# Side-chain swaps in a minibinder against an alpha/beta hydrolase

The target was an alpha/beta hydrolase family protein from Actinomycetes.

Target sequence: MDVLASRADVDGSRLALYGVSQAGYWVPRALAFEHRFAAAVADGGVVDVARSWFEHLPEPLRELYRSGDRTRFDETMTAAMASPEAKAAREIWAFRARPYGATGYSAVLDAVSQYTVREVADRITTPLYITDPDGEQFFPGQPAELAALVPGATPARFTQDEGASYHCQPMARALTEQRMFDWLDERLSPR

Starting binder: MPIGIEEIEFFEDDDGEKWVRVKFAENGKEYLHRAIPAPRGYYSATLYDDDDDDDDKIYLIQKIN

All structures and effects on binding here were computed, so they are plausible estimates rather than measurements.

## Mutant 1: L32G

After L32G, predicted affinity for the target was about the same. Neither leucine nor glycine at this binder strand position held a steady contact, and the starting design remained the incumbent.

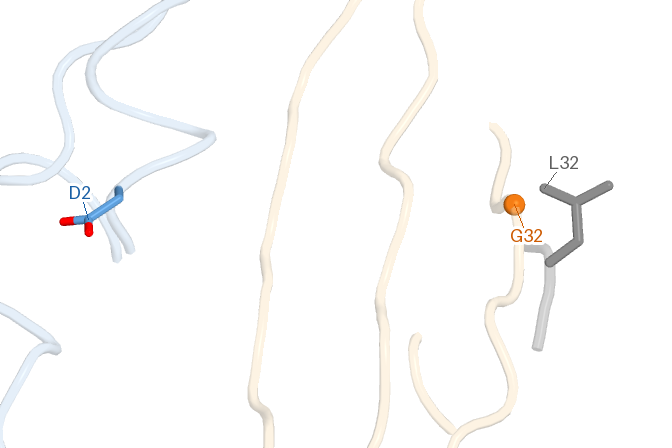
L32G near target Asp2, with the old side chain gray, the new one orange and target residues blue. Only one of the repeated predictions is pictured each time, with dashes for its possible hydrogen bonds; the text follows the consensus of the predictions, so the two can differ.

## Mutant 2: E26D and I36T

With E26D and I36T in place, modelled binding stayed level. Both binder positions lacked lasting contacts before and after. Binder Ile3 gained contact with target Trp26, but the swaps were not kept.

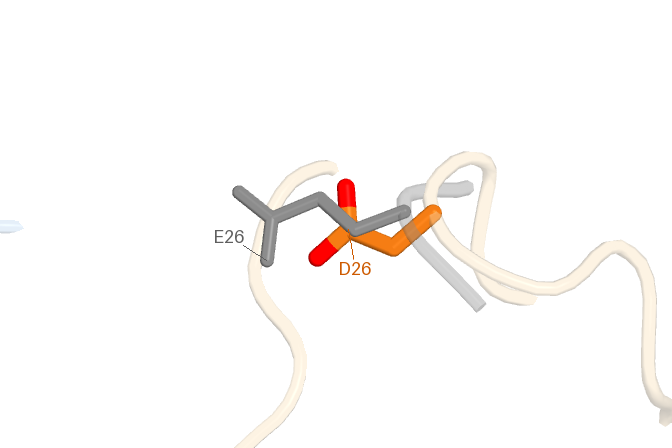
E26D, with no target residue close enough to draw.

## Mutant 3: D53E

Predicted binding under D53E was preserved. The binder's loop residue Asp53 had only grazed target Phe95, and the longer glutamate found no steady partner. The incumbent stood.

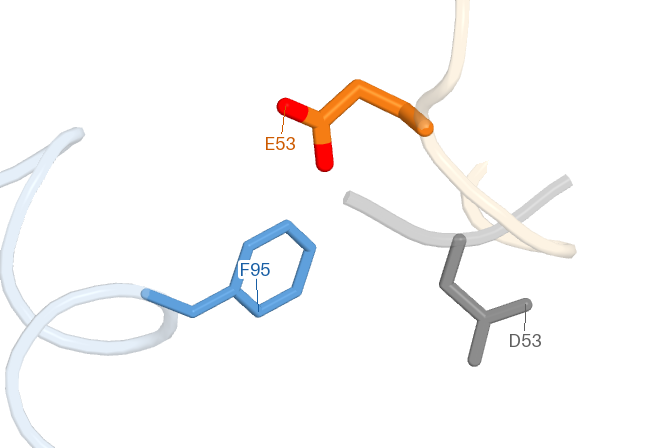
D53E beside target Phe95.

## Mutant 4: E12K and W19Q

After E12K and W19Q, computed affinity was essentially unchanged, although the binder shifted on the target. Neither strand position engaged the target in either form, which may explain why a charge reversal and a lost aromatic ring were tolerated. Neither swap was kept.

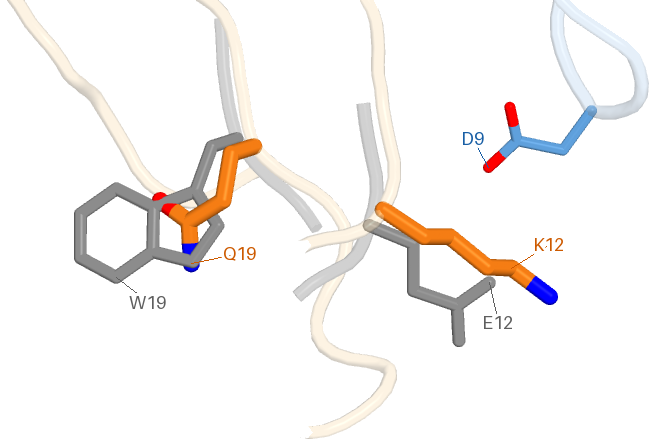
E12K and W19Q near target Asp9, with the old binder laid onto the new pose.

## Mutant 5: M1I and K63Y

With M1I and K63Y in place, expected binding held level. Binder Ile1 rested against target Trp26, as methionine had. Binder Tyr63 retained the lysine's contact with target Arg14, added a backbone hydrogen bond to it, and reached target Leu188 and Ser189. The extra contacts did not displace the incumbent.

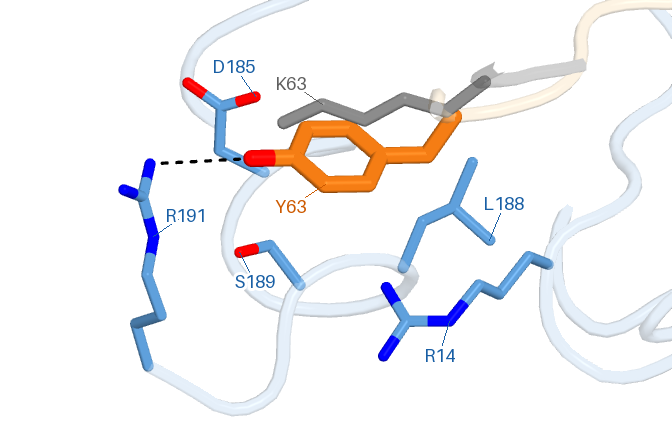
K63Y among target Arg14, Asp185, Leu188 and Ser189.

## Mutant 6: D53P and K57P

Predicted binding under D53P and K57P was greatly improved. The binder shifted, and its Pro53 nestled against target Phe95 and Pro99, a nonpolar patch that seemed better suited to a ring than to a carboxylate. Binder Pro57, which has no backbone NH, lost the lysine's backbone hydrogen bond with target Val20 and only brushed target Tyr18, Gly19 and Ala23.

Farther away, binder Ile5 gained a backbone hydrogen bond to target Glu34 and settled against both that residue and target Arg36. The prolines may have stiffened the binder's acidic loop in a useful shape, but their contributions could not be separated. This mutant became the incumbent.

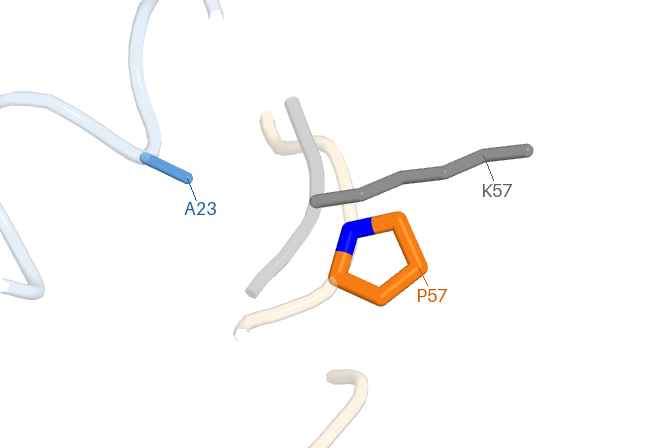
K57P beside target Ala23.

## Mutant 7: L47I and P53I

After L47I and P53I, predicted affinity was lower. Binder strand position 47 remained marginal, skimming target Leu17 but no longer Phe37. Binder Ile53 lost the proline's contacts with target Phe95 and Pro99, the binding mode shifted, and binder Ile5 lost its hold on target Glu34. Hydrophobicity alone seemed insufficient at position 53, though the second swap clouded that inference. Both were dropped.

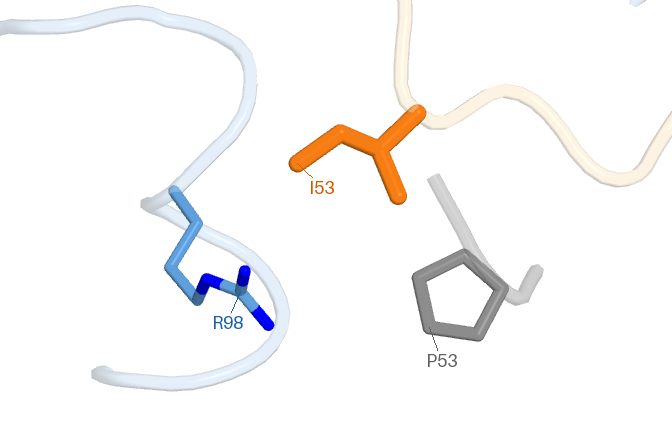
P53I near target Arg98, with the old binder laid onto the new pose.

## Mutant 8: R40H

With R40H in place, computed binding stayed level. The binder's loop residue Arg40 had lain against target Phe181, hydrogen bonded to the backbone of Gln178 and formed salt bridges with Asp182 and Asp185. Histidine gave up the salt bridges but still touched Phe181 and both aspartates, hydrogen bonding to Asp185. The incumbent kept its arginine.

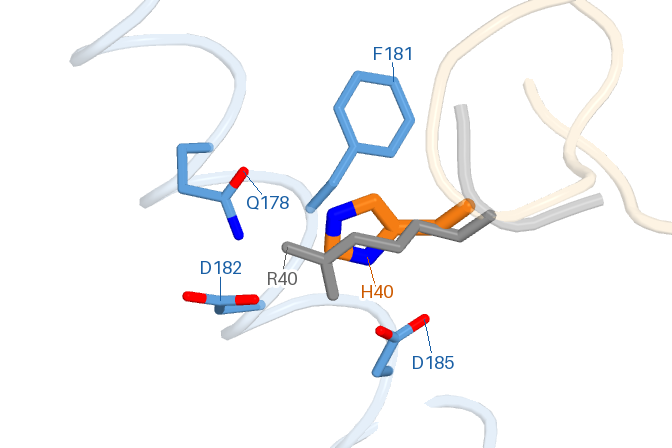
R40H with target Gln178, Phe181, Asp182 and Asp185.

## Mutant 9: R40N and L47S

Modelled binding under R40N and L47S was maintained. Binder Asn40 hydrogen bonded to target Gln178, Asp182, Asp185 and the backbone of Phe181, suggesting that neutral donors could replace the charge on this helix face. Binder Ser47 lost the leucine's faint contacts. Binder Ile5 let go of target Glu34, while binder Ile8 gained target Leu15. The swaps were not kept.

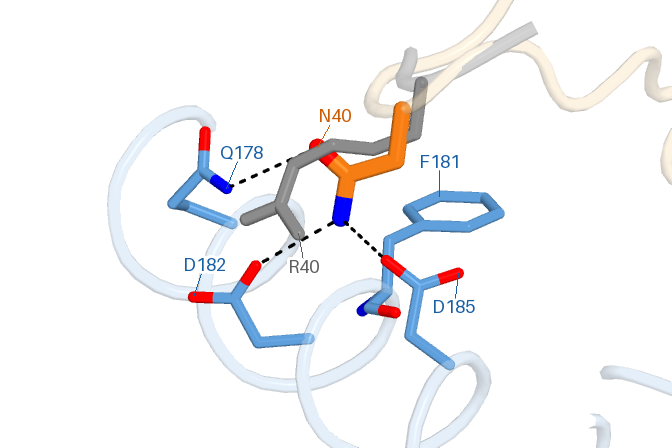
R40N with target Gln178, Phe181, Asp182 and Asp185.

## Mutant 10: I8V

After I8V, predicted affinity was far lower. Ile8, on the binder's first strand, had pressed against target Phe37, whereas valine merely grazed target Leu4. The binder moved, and its Ile5 lost contact with target Glu34. Valine, just one carbon smaller, was probably too short to fill this hydrophobic site, and Ile8 stayed.

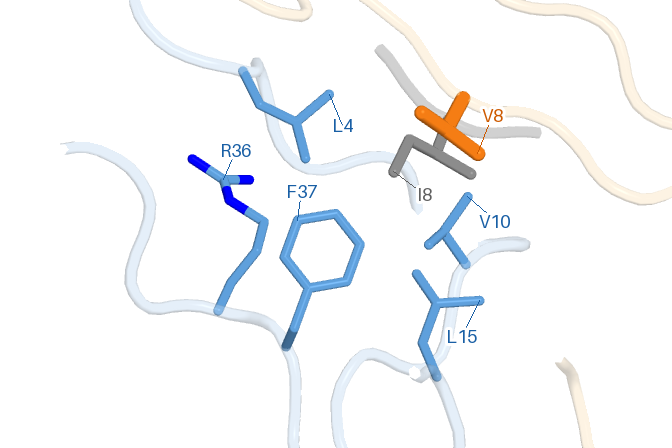
I8V among target Leu4, Val10, Leu15, Arg36 and Phe37.

## Mutant 11: I5S and E9V

With I5S and E9V in place, expected binding fell. Binder Ser5 hydrogen bonded to target Arg36 but lost the isoleucine's packing against Glu34, Arg36 and Phe37. Binder Val9 made only glancing contacts where glutamate had no steady ones. The binder shifted, and its Asp55 lost hydrogen bonds to target Gln22 and Trp26. Lost nonpolar bulk at position 5 was a plausible but unisolated cause. The incumbent stood.

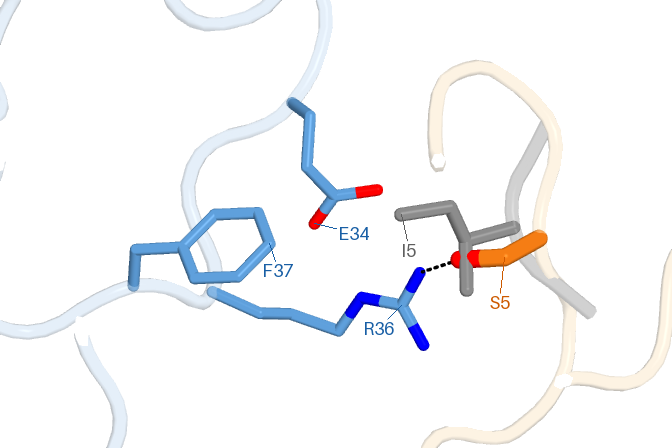
I5S beside target Glu34, Arg36 and Phe37.

## Mutant 12: G4K

Predicted binding under G4K was impaired. Binder Gly4 had lightly touched target Glu34, but lysine formed no salt bridge or other steady contact. Neighboring Ile5 lost its packing against target Glu34 and Arg36, so glycine's flexibility may have helped seat this loop. Gly4 was retained.

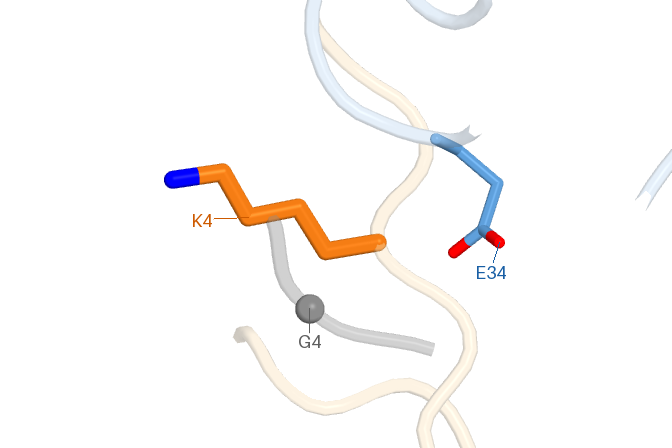
G4K near target Glu34.

## Mutant 13: M1E and E9I

After M1E and E9I, computed affinity was lower. Binder Met1 had contacted target Ala30 and made a backbone hydrogen bond to Arg29, whereas glutamate lay against target Trp26. Binder position 9 stayed disengaged. The complex rearranged, and binder Ile5 again left target Glu34. Either swap could have been responsible, and neither was kept.

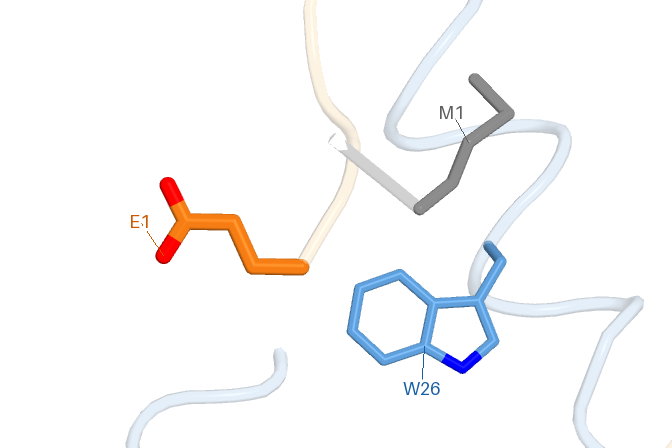
M1E beside target Trp26, with the old binder laid onto the new pose.

## Mutant 14: I64L

With I64L in place, modelled binding stayed level. Ile64, near the binder's C-terminus, had only skimmed target Asp9, so leucine's lack of contact apparently cost little. The incumbent was unchanged.

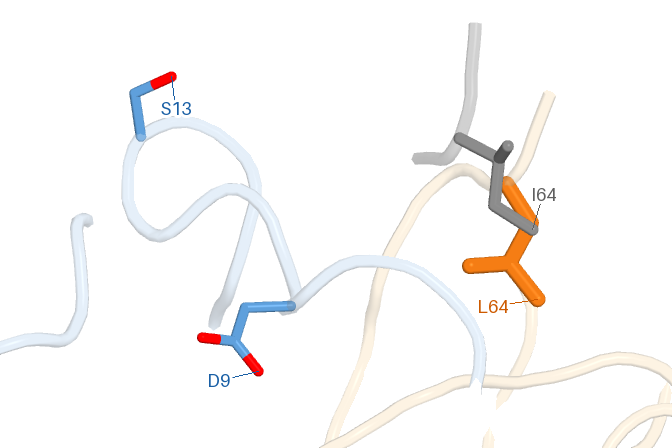
I64L near target Asp9 and Ser13.

## Mutant 15: I5K and F10H

Predicted binding under I5K and F10H was severely impaired. Binder Lys5 lost the backbone hydrogen bonds to target Glu34 and Arg36, along with the contact with Phe37. Binder His10 kept the phenylalanine's contact with target Val10 but not Leu15, and binder Asp55 released target Gln22 and Trp26. Both swaps put polar groups against nonpolar surface, so either may have contributed. Both were discarded.

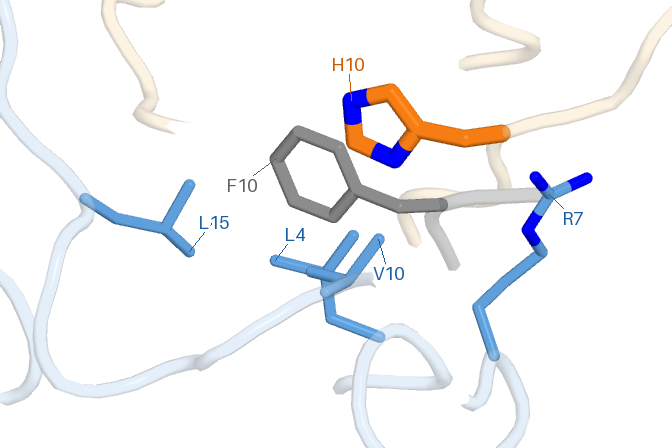
F10H among target Leu4, Arg7, Val10 and Leu15.

## Mutant 16: Q62Y

After Q62Y, predicted affinity was much higher. On the binder's last strand, Gln62 had touched target Leu15, while tyrosine lay against target Val10. Binder Asn65 gained a backbone hydrogen bond with target Asp9, although binder Tyr42 lost one to the backbone of target Asp185. The aromatic ring probably covered the nonpolar Val10 and helped seat the binder's tail. This mutant became the incumbent.

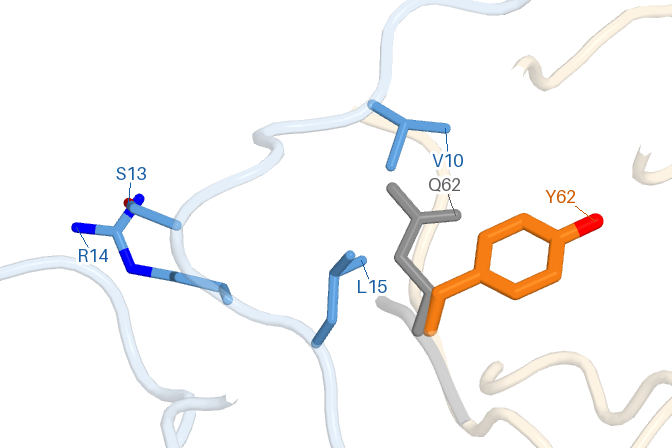
Q62Y among target Val10, Ser13, Arg14 and Leu15.

## Mutant 17: D56A and I64V

With D56A and I64V in place, expected binding held steady. Binder Ala56 only brushed target Val20, which the aspartate had contacted more fully, and Val64 grazed target Asp9 and Val10 as isoleucine had. Binder Phe11 gained contact with target Arg7, but the incumbent stood.

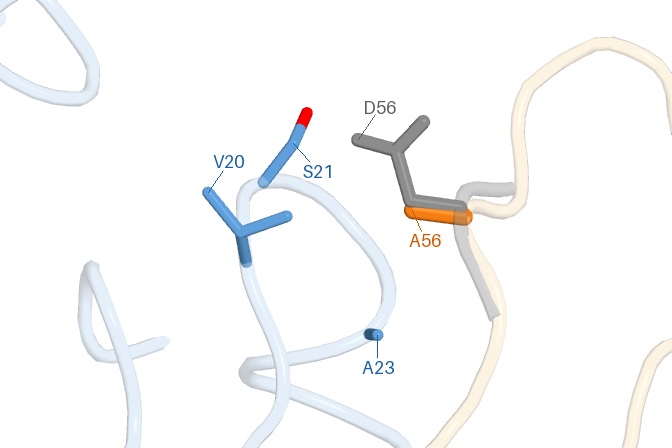
D56A near target Val20, Ser21 and Ala23.

## The resulting design

Mutant 16, carrying D53P, K57P and Q62Y, was the best overall. It was predicted to bind far better than the start, with a confidently modelled interface.

Final binder: MPIGIEEIEFFEDDDGEKWVRVKFAENGKEYLHRAIPAPRGYYSATLYDDDDPDDDPIYLIYKIN

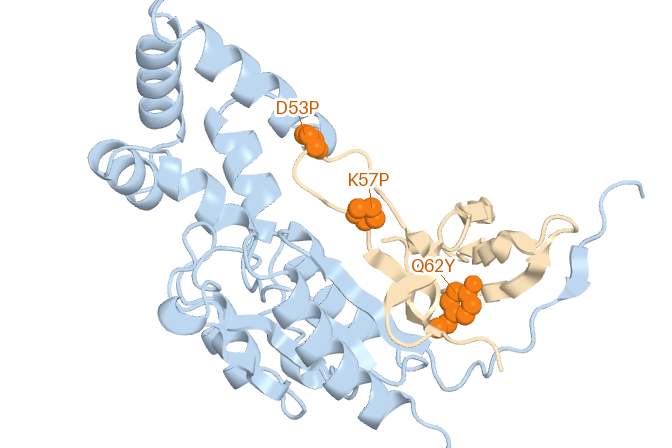
The final complex, with the target pale blue, the binder pale orange and side chains that differ from the start as orange spheres.

## What the target wanted from a binder

The predictions favored nonpolar cover for target Val10, Leu15 and Phe37, supplied by binder Ile5, Ile8, Phe10, Leu60 and Tyr62. Single swaps gave the clearest evidence, supporting isoleucine over valine at position 8 and tyrosine over glutamine at 62. Backbone pairing framed this patch: binder Tyr59 and Ile61 with target Tyr18 and Ala16, and binder Phe10 and Glu12 with target Ala8 and Ser6.

The binder's acidic loop was favored with prolines at 53 and 57, introduced only as a pair, with Pro53 against target Phe95 and Pro99. Binder position 40 accepted arginine, histidine or asparagine, all hydrogen-bond donors for the acidic face around target Asp182 and Asp185.

The predictions argued against shortening binder Ile8 or replacing Gly4 with lysine. Less directly, since the swaps came in pairs, they disfavored polar side chains at binder positions 5 and 10, isoleucine at 53, and glutamate at 1 or branched nonpolar residues at 9.